Biochemist: The site on this DUF3806 domain-containing protein, from an Acidobacteriota bacterium, is mostly helical and mixes greasy side chains with charged ones. How does a nanobody cover the first kind without stranding the second away from water?

The target sequence is: MNQLKAIEENAELVINGVGRMCGVQLDYDEKSVEWLDGYIKRNRKDFDEKTVEKMTNILGSFLGECIRRNFGGEWKISENGFGIIFDSKNAVYPFAKTEKHLRNGSEDSIVGLYKMIPVVFNK

The starting nanobody is: QVQLQESGGGLVQAGGSLRLSCAASGNTSNVEVMGWYRQAPGKEREFVAGIFLIVTNYADSVKGRFTISRDNAKNTVYLQMNSLKPEDTAVYYCAAYDTFSRKIYWGQGTQVTVSS

Folding the sequences together gives this model.
Amino acid sequence: MNQLKAIEENAELVINGVGRMCGVQLDYDEKSVEWLDGYIKRNRKDFDEKTVEKMTNILGSFLGECIRRNFGGEWKISENGFGIIFDSKNAVYPFAKTEKHLRNGSEDSIVGLYKMIPVVFNK
Amino acid sequence: QVQLQESGGGLVQAGGSLRLSCAASGNTSNVEVMGWYRQAPGKEREFVAGIFLIVTNYADSVKGRFTISRDNAKNTVYLQMNSLKPEDTAVYYCAAYDTFSRKIYWGQGTQVTVSS
């Protein structure tokens, strides 16, 4: 229950905190996911383990809210983890994807996931 | 619910240095982003520098001269200002974003004056 409130707070932190302090106007849209992709690319190599954990939670919340608000689905716990569930066959895991991008780089791009959802899940 | 107090401003000759401090007090557990803005007479308040975790960002006009840092144990953010120019003359404001209230809190400001 409070996990959804934390997700909302973290997503708003990206928009109204990080964006504003960086002079960038962000919203729950693809353009802002692209900005976030670049933010990870520019900064990830300087992150220690503690920062990766915090960034995963904050940036993963924003990515997931962009997905939920634009393509639907619901935040749920499944056997594959906590993610956005569209139906019995179709789910995405924004926290896991964000962590992979932070750790591995552009081969696990968050914008890549975002752009594939309407194609793969017929959204 | 978050109070910010700036210090360290003053008068300095061009080419000199100053270090600004901003101590945060009150309910600071959800203050995730802090930064510095400035306002020169007759101008709008402008972004100077921001810090989020270990990530920093700077206005183009101050890159290479100013450094922002944060001491989380003291809930204090710093702005090290080197190679100061008369154009840096302004009131410098500390800002903090609180994720719980979704509000930006501002300090009272500290005057920085750079003479030729």
């Amino acid at each position: 229950m409070n996990q959804l409130k934390a997700i909302e707070e973290n997503a708003e932190l990206v928009i109204n905190g990080v964006g504003r302090m960086c002079g960038v106007q962000l919203d729950y849209d693809e353009k802002s996911v692209e900005w976030l992709d670049g933010y990870i690319k520019r900064n990830r190599k300087d992150f220690d383990e503690k920062t990766v954990e915090k960034m995963t939670n904050i940036l993963g919340s924003f990515l997931g809210e962009c997905i939920r608000r634009n393509f639907g689905g619901e935040w749920k716990i499944s056997e594959n983890g906590f993610g956005i569930i569209f139906d019995s066959k179709n789910a995405v895991y924004p926290f896991a994807k964000t962590e992979k991008h932070l750790r591995n780089g552009s081969e696990d791009s968050i914008v890549g996931l975002y752009k594939m959802i309407p194609v793969v899940f017929n959204k | 619910q978050v109070q910010l107090q700036e210090s360290g401003g003053g008068l300095v000759q061009a080419g000199g240095s100053l270090r600004l401090s901003c101590a945060a007090s009150g309910n600071t557990s959800n203050v995730e982003v802090m930064g510095w803005y400035r306002q020169a007479p007759g101008k709008e308040r402008e972004f100077v520098a921001g810090i989020f975790l270990i990530v920093t960002n700077y206005a183009d006009s101050v890159k290479g001269r100013f450094t922002i840092s944060r001491d989380n144990a003291k809930n204090t953010v710093y702005l090290q200002m080197n190679s100061l120019k008369p154009e840096d003359t302004a009131v410098y404001y500390c800002a903090a974003y609180d994720t719980f209230s979704r509000k930006i809190y501002w300090g009272q400001g500290t005057q920085v004056t750079v003479s030729s």

Structural biologist: We can judge each mutant against the incumbent, the best design so far. All structures and outcomes here are computed, and none is measured. Numbering is sequential along each chain and follows no antibody scheme.

Biochemist: What does F52V, in the binder's CDR2, do?

Structural biologist: Predicted binding is reduced. Neither the starting design nor this mutant docks convincingly, so no contact can explain the difference. Phe52 stays.

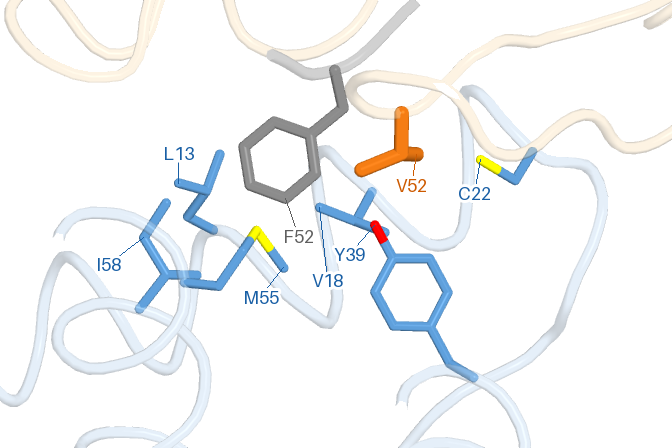
F52V near target Leu13, Val18, Cys22, Tyr39, Met55 and Ile58, with the old side chain gray, the new one orange and target residues blue. Throughout, dashed lines are the polar contacts of just the one model drawn; the discussion ignores those that don't recur across predictions.

Biochemist: And T99S, in CDR3?

Structural biologist: It is predicted to strengthen binding, and becomes the incumbent. A credible pose emerges, with Ser99 grazing target Glu9. Serine keeps the hydroxyl and sheds a methyl, which may ease the fit, but there is no reliable earlier pose to compare.

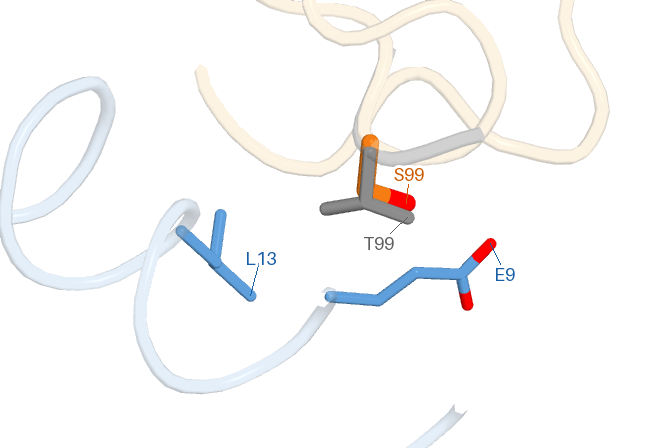
T99S beside target Glu9 and Leu13.

Biochemist: What about T56P, in CDR2?

Structural biologist: Predicted binding is improved, so proline is carried forward. Neither residue touches the target consistently, but binder Phe52 now rests against target Tyr39. Proline restricts the backbone, so it may help by shaping the loop.

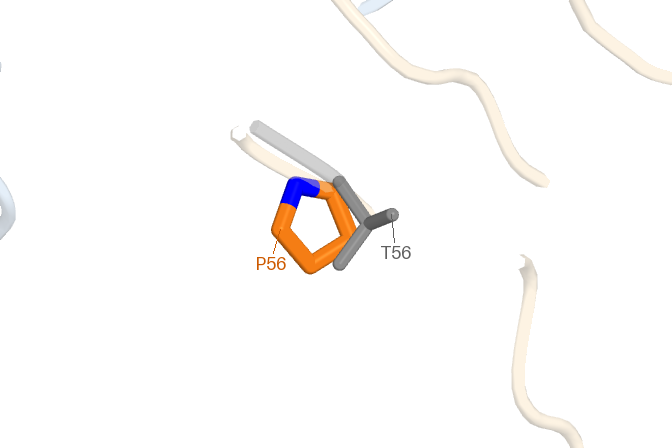
T56P, with no target residue close enough to draw.

Biochemist: Back in CDR3, how does S99D fare?

Structural biologist: This substitution is predicted to weaken binding. Serine brushes target Glu9 and Leu13; aspartate presses against both, bringing its negative charge near Glu9. Repulsion probably outweighs a new hydrogen bond from binder Asn57 to the target's Cys22 backbone.

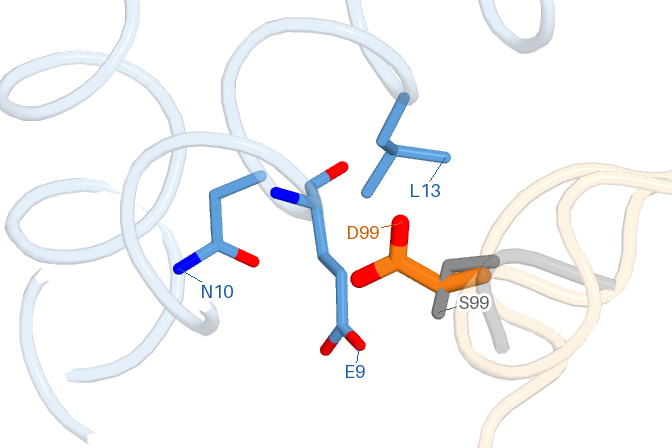
S99D with target Glu9, Asn10 and Leu13.

Biochemist: What happens with F52T?

Structural biologist: Predicted binding is sharply reduced. In the incumbent, Phe52 nestles among target Val18, Tyr39, Met55 and Ile58. With small, polar threonine there, no dependable pose remains, which suggests that the ring anchors the interface.

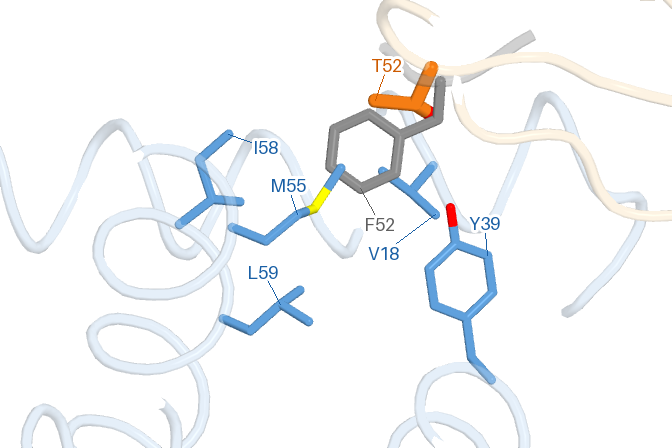
F52T among target Val18, Tyr39, Met55, Ile58 and Leu59.

Biochemist: And a larger ring, F52W?

Structural biologist: That is predicted to weaken binding. Tryptophan keeps phenylalanine's partners and reaches target Leu59, while binder Glu32 gains a salt bridge with target Lys54. However, binder Ile54 leaves target Thr51. The bulkier ring may displace the loop, though the contacts alone don't settle it.

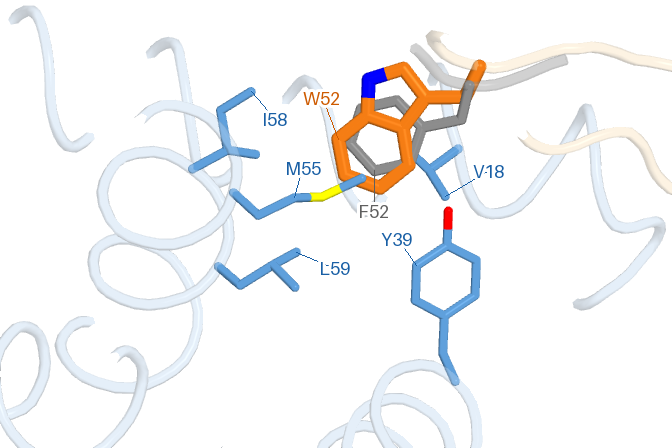
F52W among target Val18, Tyr39, Met55, Ile58 and Leu59.

Biochemist: What does F52V do in the present incumbent?

Structural biologist: Here predicted binding is greatly reduced. Valine retains target Val18 but loses Tyr39, Met55 and Ile58. It is hydrophobic, but apparently too short to span the patch.

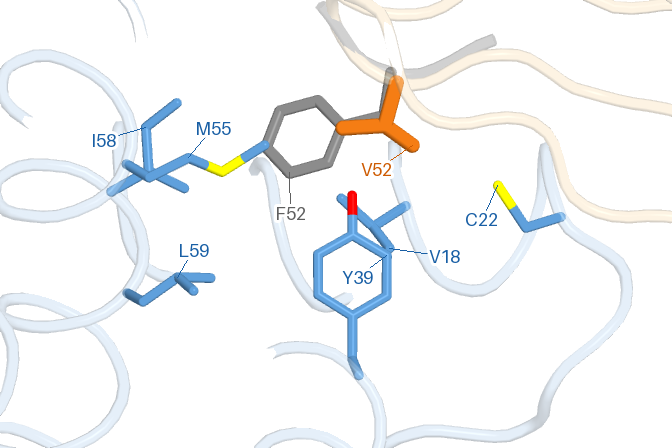
F52V with target Val18, Cys22, Tyr39, Met55, Ile58 and Leu59.

Biochemist: How about G50E, also in CDR2?

Structural biologist: The mutant's predicted binding is reduced. Gly50 only skims target Met21. Glutamate lies against target Cys22 and hydrogen-bonds to its backbone, and binder Tyr37 bonds to the Met21 backbone, but binder Asn57 loses its packing on Cys22. Burying a carboxylate there may cost more than those bonds repay.

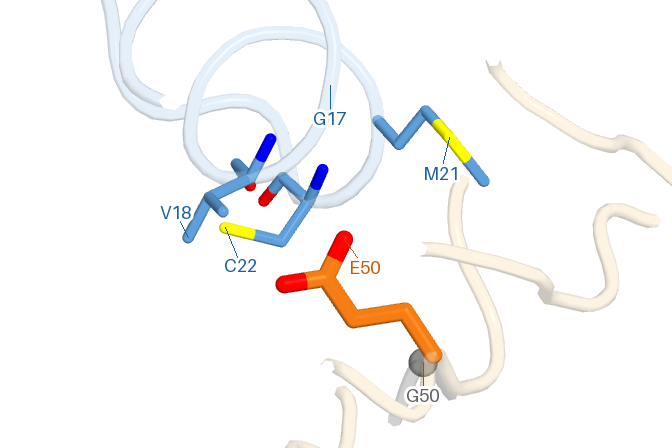
G50E near target Gly17, Val18, Met21 and Cys22.

Biochemist: What comes of F52L?

Structural biologist: It is predicted to weaken binding severely. Leucine holds target Val18 and Met55 but gives up Tyr39 and Ile58. Binder Ile54 also comes off target Phe47, although binder Asn57 gains its bond to the Cys22 backbone. Together, these mutants suggest a patch suited to a flat ring of phenylalanine's size.

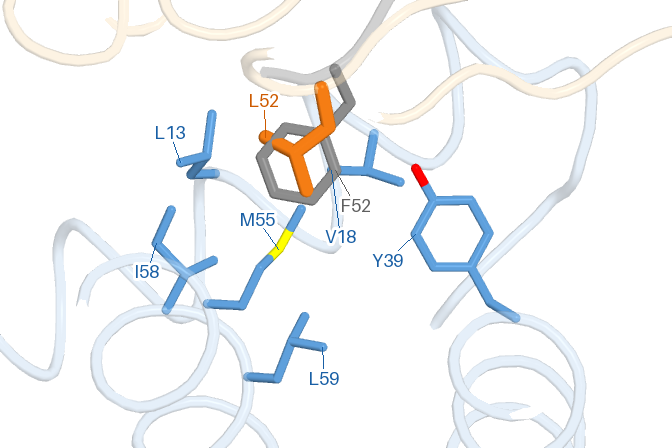
F52L with target Leu13, Val18, Tyr39, Met55, Ile58 and Leu59.

Biochemist: And a positive charge, G50R?

Structural biologist: Predicted binding is heavily reduced. Glycine's light touch on target Met21 gives way to a complex with no trustworthy pose. Since glutamate also does worse, I suspect that a long, charged side chain of either sign fits poorly here.

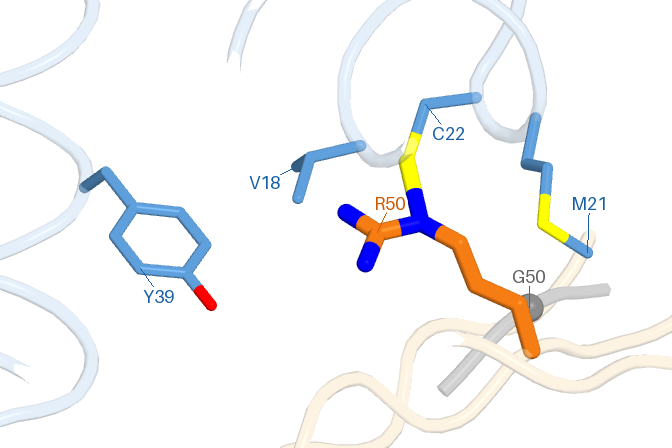
G50R near target Val18, Met21, Cys22 and Tyr39.

Biochemist: Turning to CDR1, what does E32Y do?

Structural biologist: It is predicted to strengthen binding, giving a new incumbent. Both residues lie on target Leu13, but an aromatic ring is plausibly a better cover for leucine than a carboxylate. The gain comes despite binder Tyr37 losing a hydrogen bond to the target's Arg20 backbone.

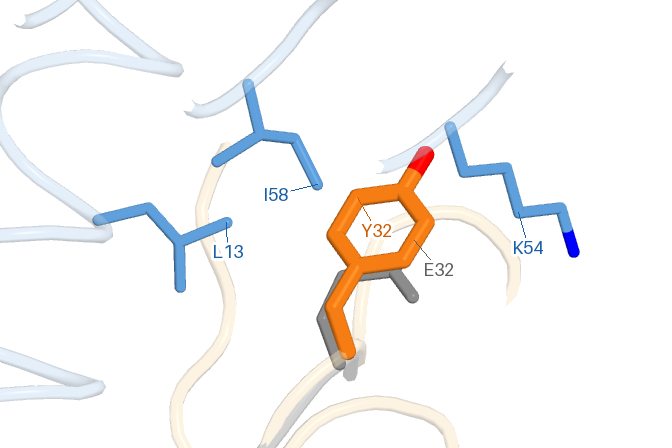
E32Y with target Leu13, Lys54 and Ile58.

Biochemist: What about V55G, in CDR2?

Structural biologist: Predicted binding is improved, and glycine is kept. Valine sits against target Tyr39, Asn43 and Phe47; glycine trades that packing for a hydrogen bond from its backbone to Tyr39. In the binder's framework, Tyr37 regains its bond to the Arg20 backbone, and the binder's own Phe47 settles on target Cys22 and Gly23. Removing the side chain may let the nanobody seat more snugly.

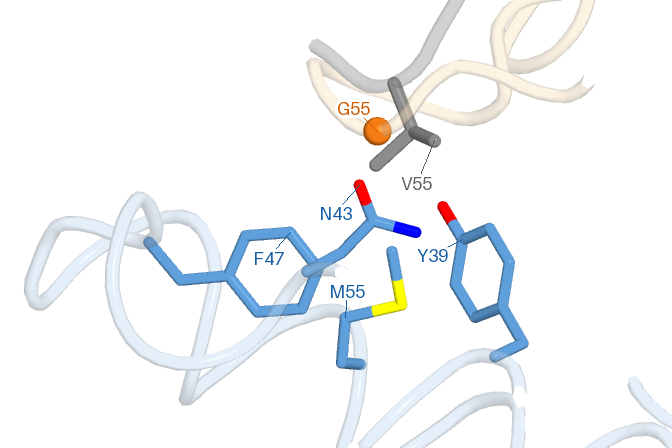
V55G with target Tyr39, Asn43, Phe47 and Met55.

Biochemist: How does F100S, in CDR3, compare?

Structural biologist: Predicted binding is essentially unchanged, so the incumbent stands. Neither phenylalanine nor serine makes lasting contact with the target, which probably explains why the ring is dispensable.

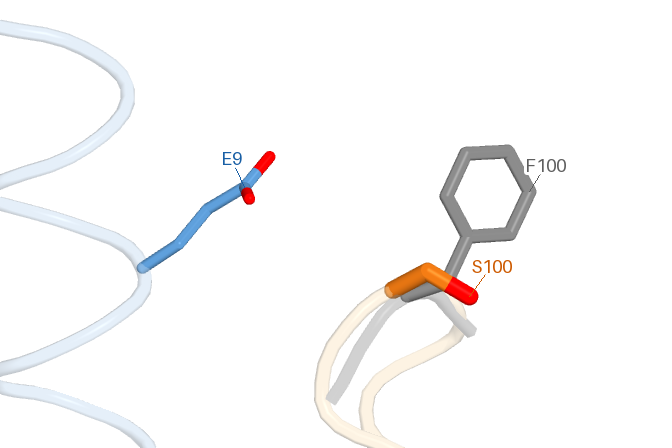
F100S near target Glu9.

Biochemist: And P56E?

Structural biologist: The substitution is predicted to weaken binding greatly. Pro56 by now brushes target Tyr39 and Asn43, and glutamate keeps only Asn43. Binder Ile54 picks up target Asp46, while binder Leu53 loses target Thr51. As threonine is also inferior here, proline's constraint on the loop may be what matters.

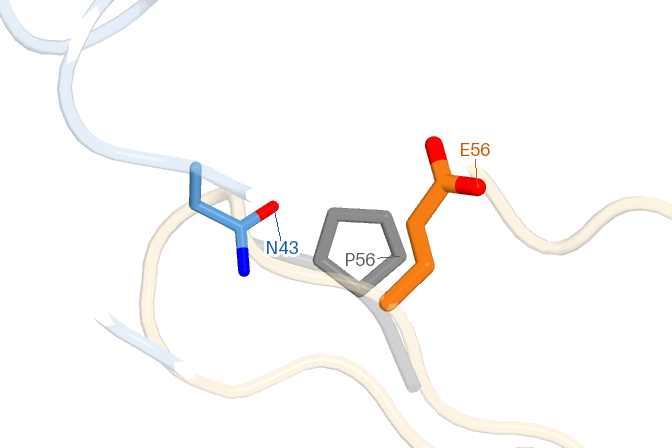
P56E beside target Asn43.

Biochemist: What does F100I bring?

Structural biologist: It leaves predicted binding about the same, and Phe100 remains. Isoleucine just reaches target Glu9, where phenylalanine has no stable contact, and the backbone of binder Pro56 bonds to target Asn43. Neither change yields a clear benefit.

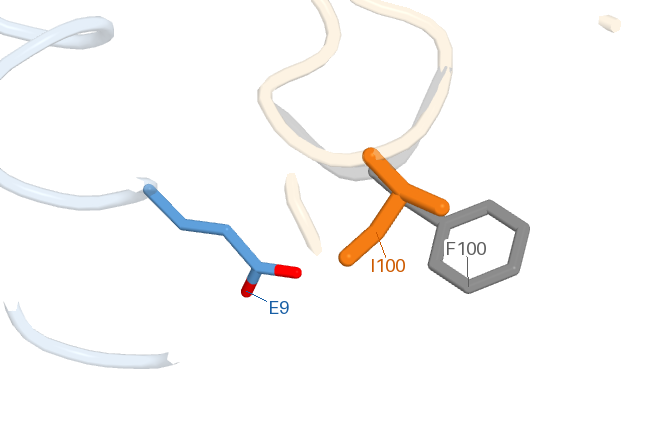
F100I near target Glu9.

Biochemist: And V33I, in CDR1?

Structural biologist: Predicted binding is reduced. Valine fits against target Gly17 and Met21. Isoleucine adds Leu13 and Val18, and binder Tyr97 gains Met21, so lost contacts are no explanation. The extra carbon may crowd a spot that valine already fills.

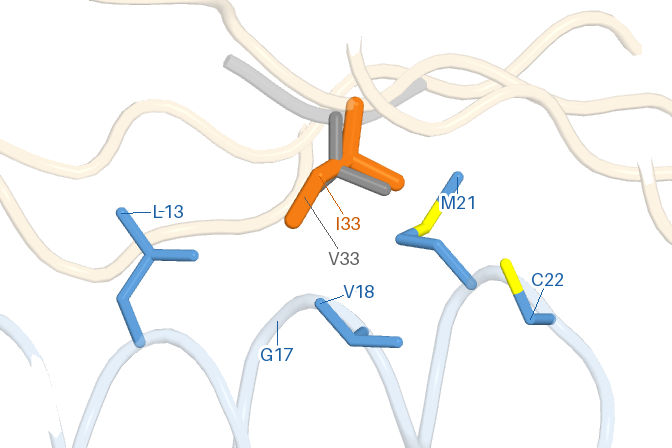
V33I with target Leu13, Gly17, Val18, Met21 and Cys22.

Biochemist: What happens with I54A, in CDR2?

Structural biologist: It is predicted to strengthen binding, and takes over as incumbent. Isoleucine touches target Phe47 and Thr51, whereas alanine keeps only Phe47. Contacts don't account for the gain, though less bulk may help the loop settle.

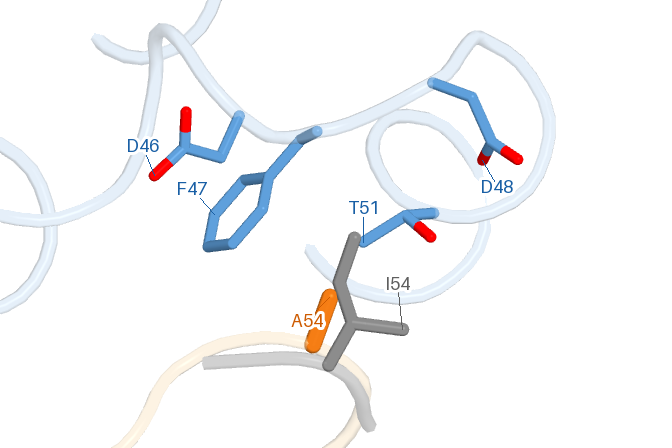
I54A with target Asp46, Phe47, Asp48 and Thr51.

Biochemist: And G50R in this background?

Structural biologist: Predicted binding is strongly reduced. Arginine presses on target Met21 and Cys22, which glycine merely grazes, and binder Tyr37 gains packing and a backbone hydrogen bond at Met21. But binder Phe47 leaves target Gly23, binder Asn57 loses its bond to the Cys22 backbone, and binder Arg102 loses its salt bridge with target Glu8. Arginine seems to wedge the surfaces out of register.

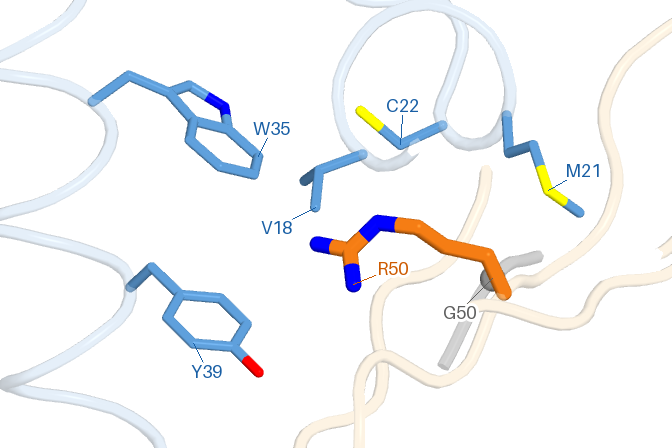
G50R with target Val18, Met21, Cys22, Trp35 and Tyr39.

Biochemist: Which design comes out best overall?

Structural biologist: The one combining T99S, T56P, E32Y, V55G and I54A. Its predicted binding is greatly improved over the start, and its modelled interface is confident.

Its sequence is: QVQLQESGGGLVQAGGSLRLSCAASGNTSNVYVMGWYRQAPGKEREFVAGIFLAGPNYADSVKGRFTISRDNAKNTVYLQMNSLKPEDTAVYYCAAYDSFSRKIYWGQGTQVTVSS

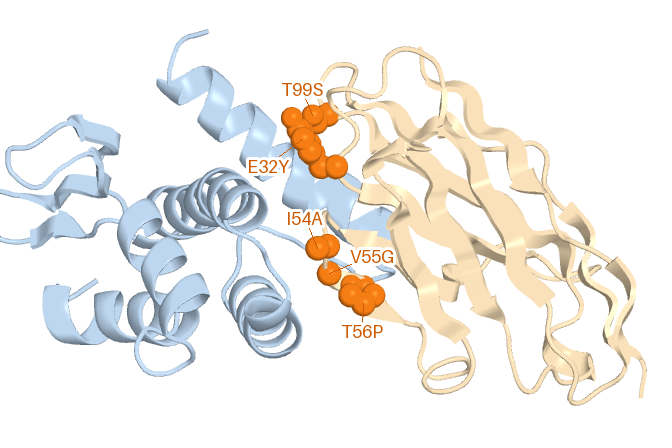
The whole final complex, with the target pale blue, the binder pale orange and side chains that differ from the start as orange spheres.

Biochemist: So what does this target want from a binder?

Structural biologist: The predictions favor a hydrophobic center built on binder Phe52, which covers target Val18, Tyr39, Met55, Ile58 and Leu59. Beside it, binder Leu53 meets target Thr51, Lys54 and Met55. Binder Tyr32, Tyr97 and Ser99 cover target Leu13, while binder Val33, Phe47, Ala95 and Ile104 surround target Met21.

Polar links complete the modelled interface: the binder's Phe52 and Gly55 backbones to target Tyr39, binder Tyr37 to the Arg20 backbone, binder Asn57 to Arg42 and the Cys22 backbone, and binder Arg102 to Glu8. Many of these binder positions are never varied, so their best side chains remain open.

Where alternatives are compared, the predictions favor phenylalanine at binder position 52, tyrosine at 32, valine at 33, small residues at 50, 54, 55 and 99, and proline at 56, while 100 appears tolerant. They disfavor shrinking or enlarging Phe52, extra bulk at 33, long charged side chains at 50, glutamate at 56, and an acid at 99 facing target Glu9.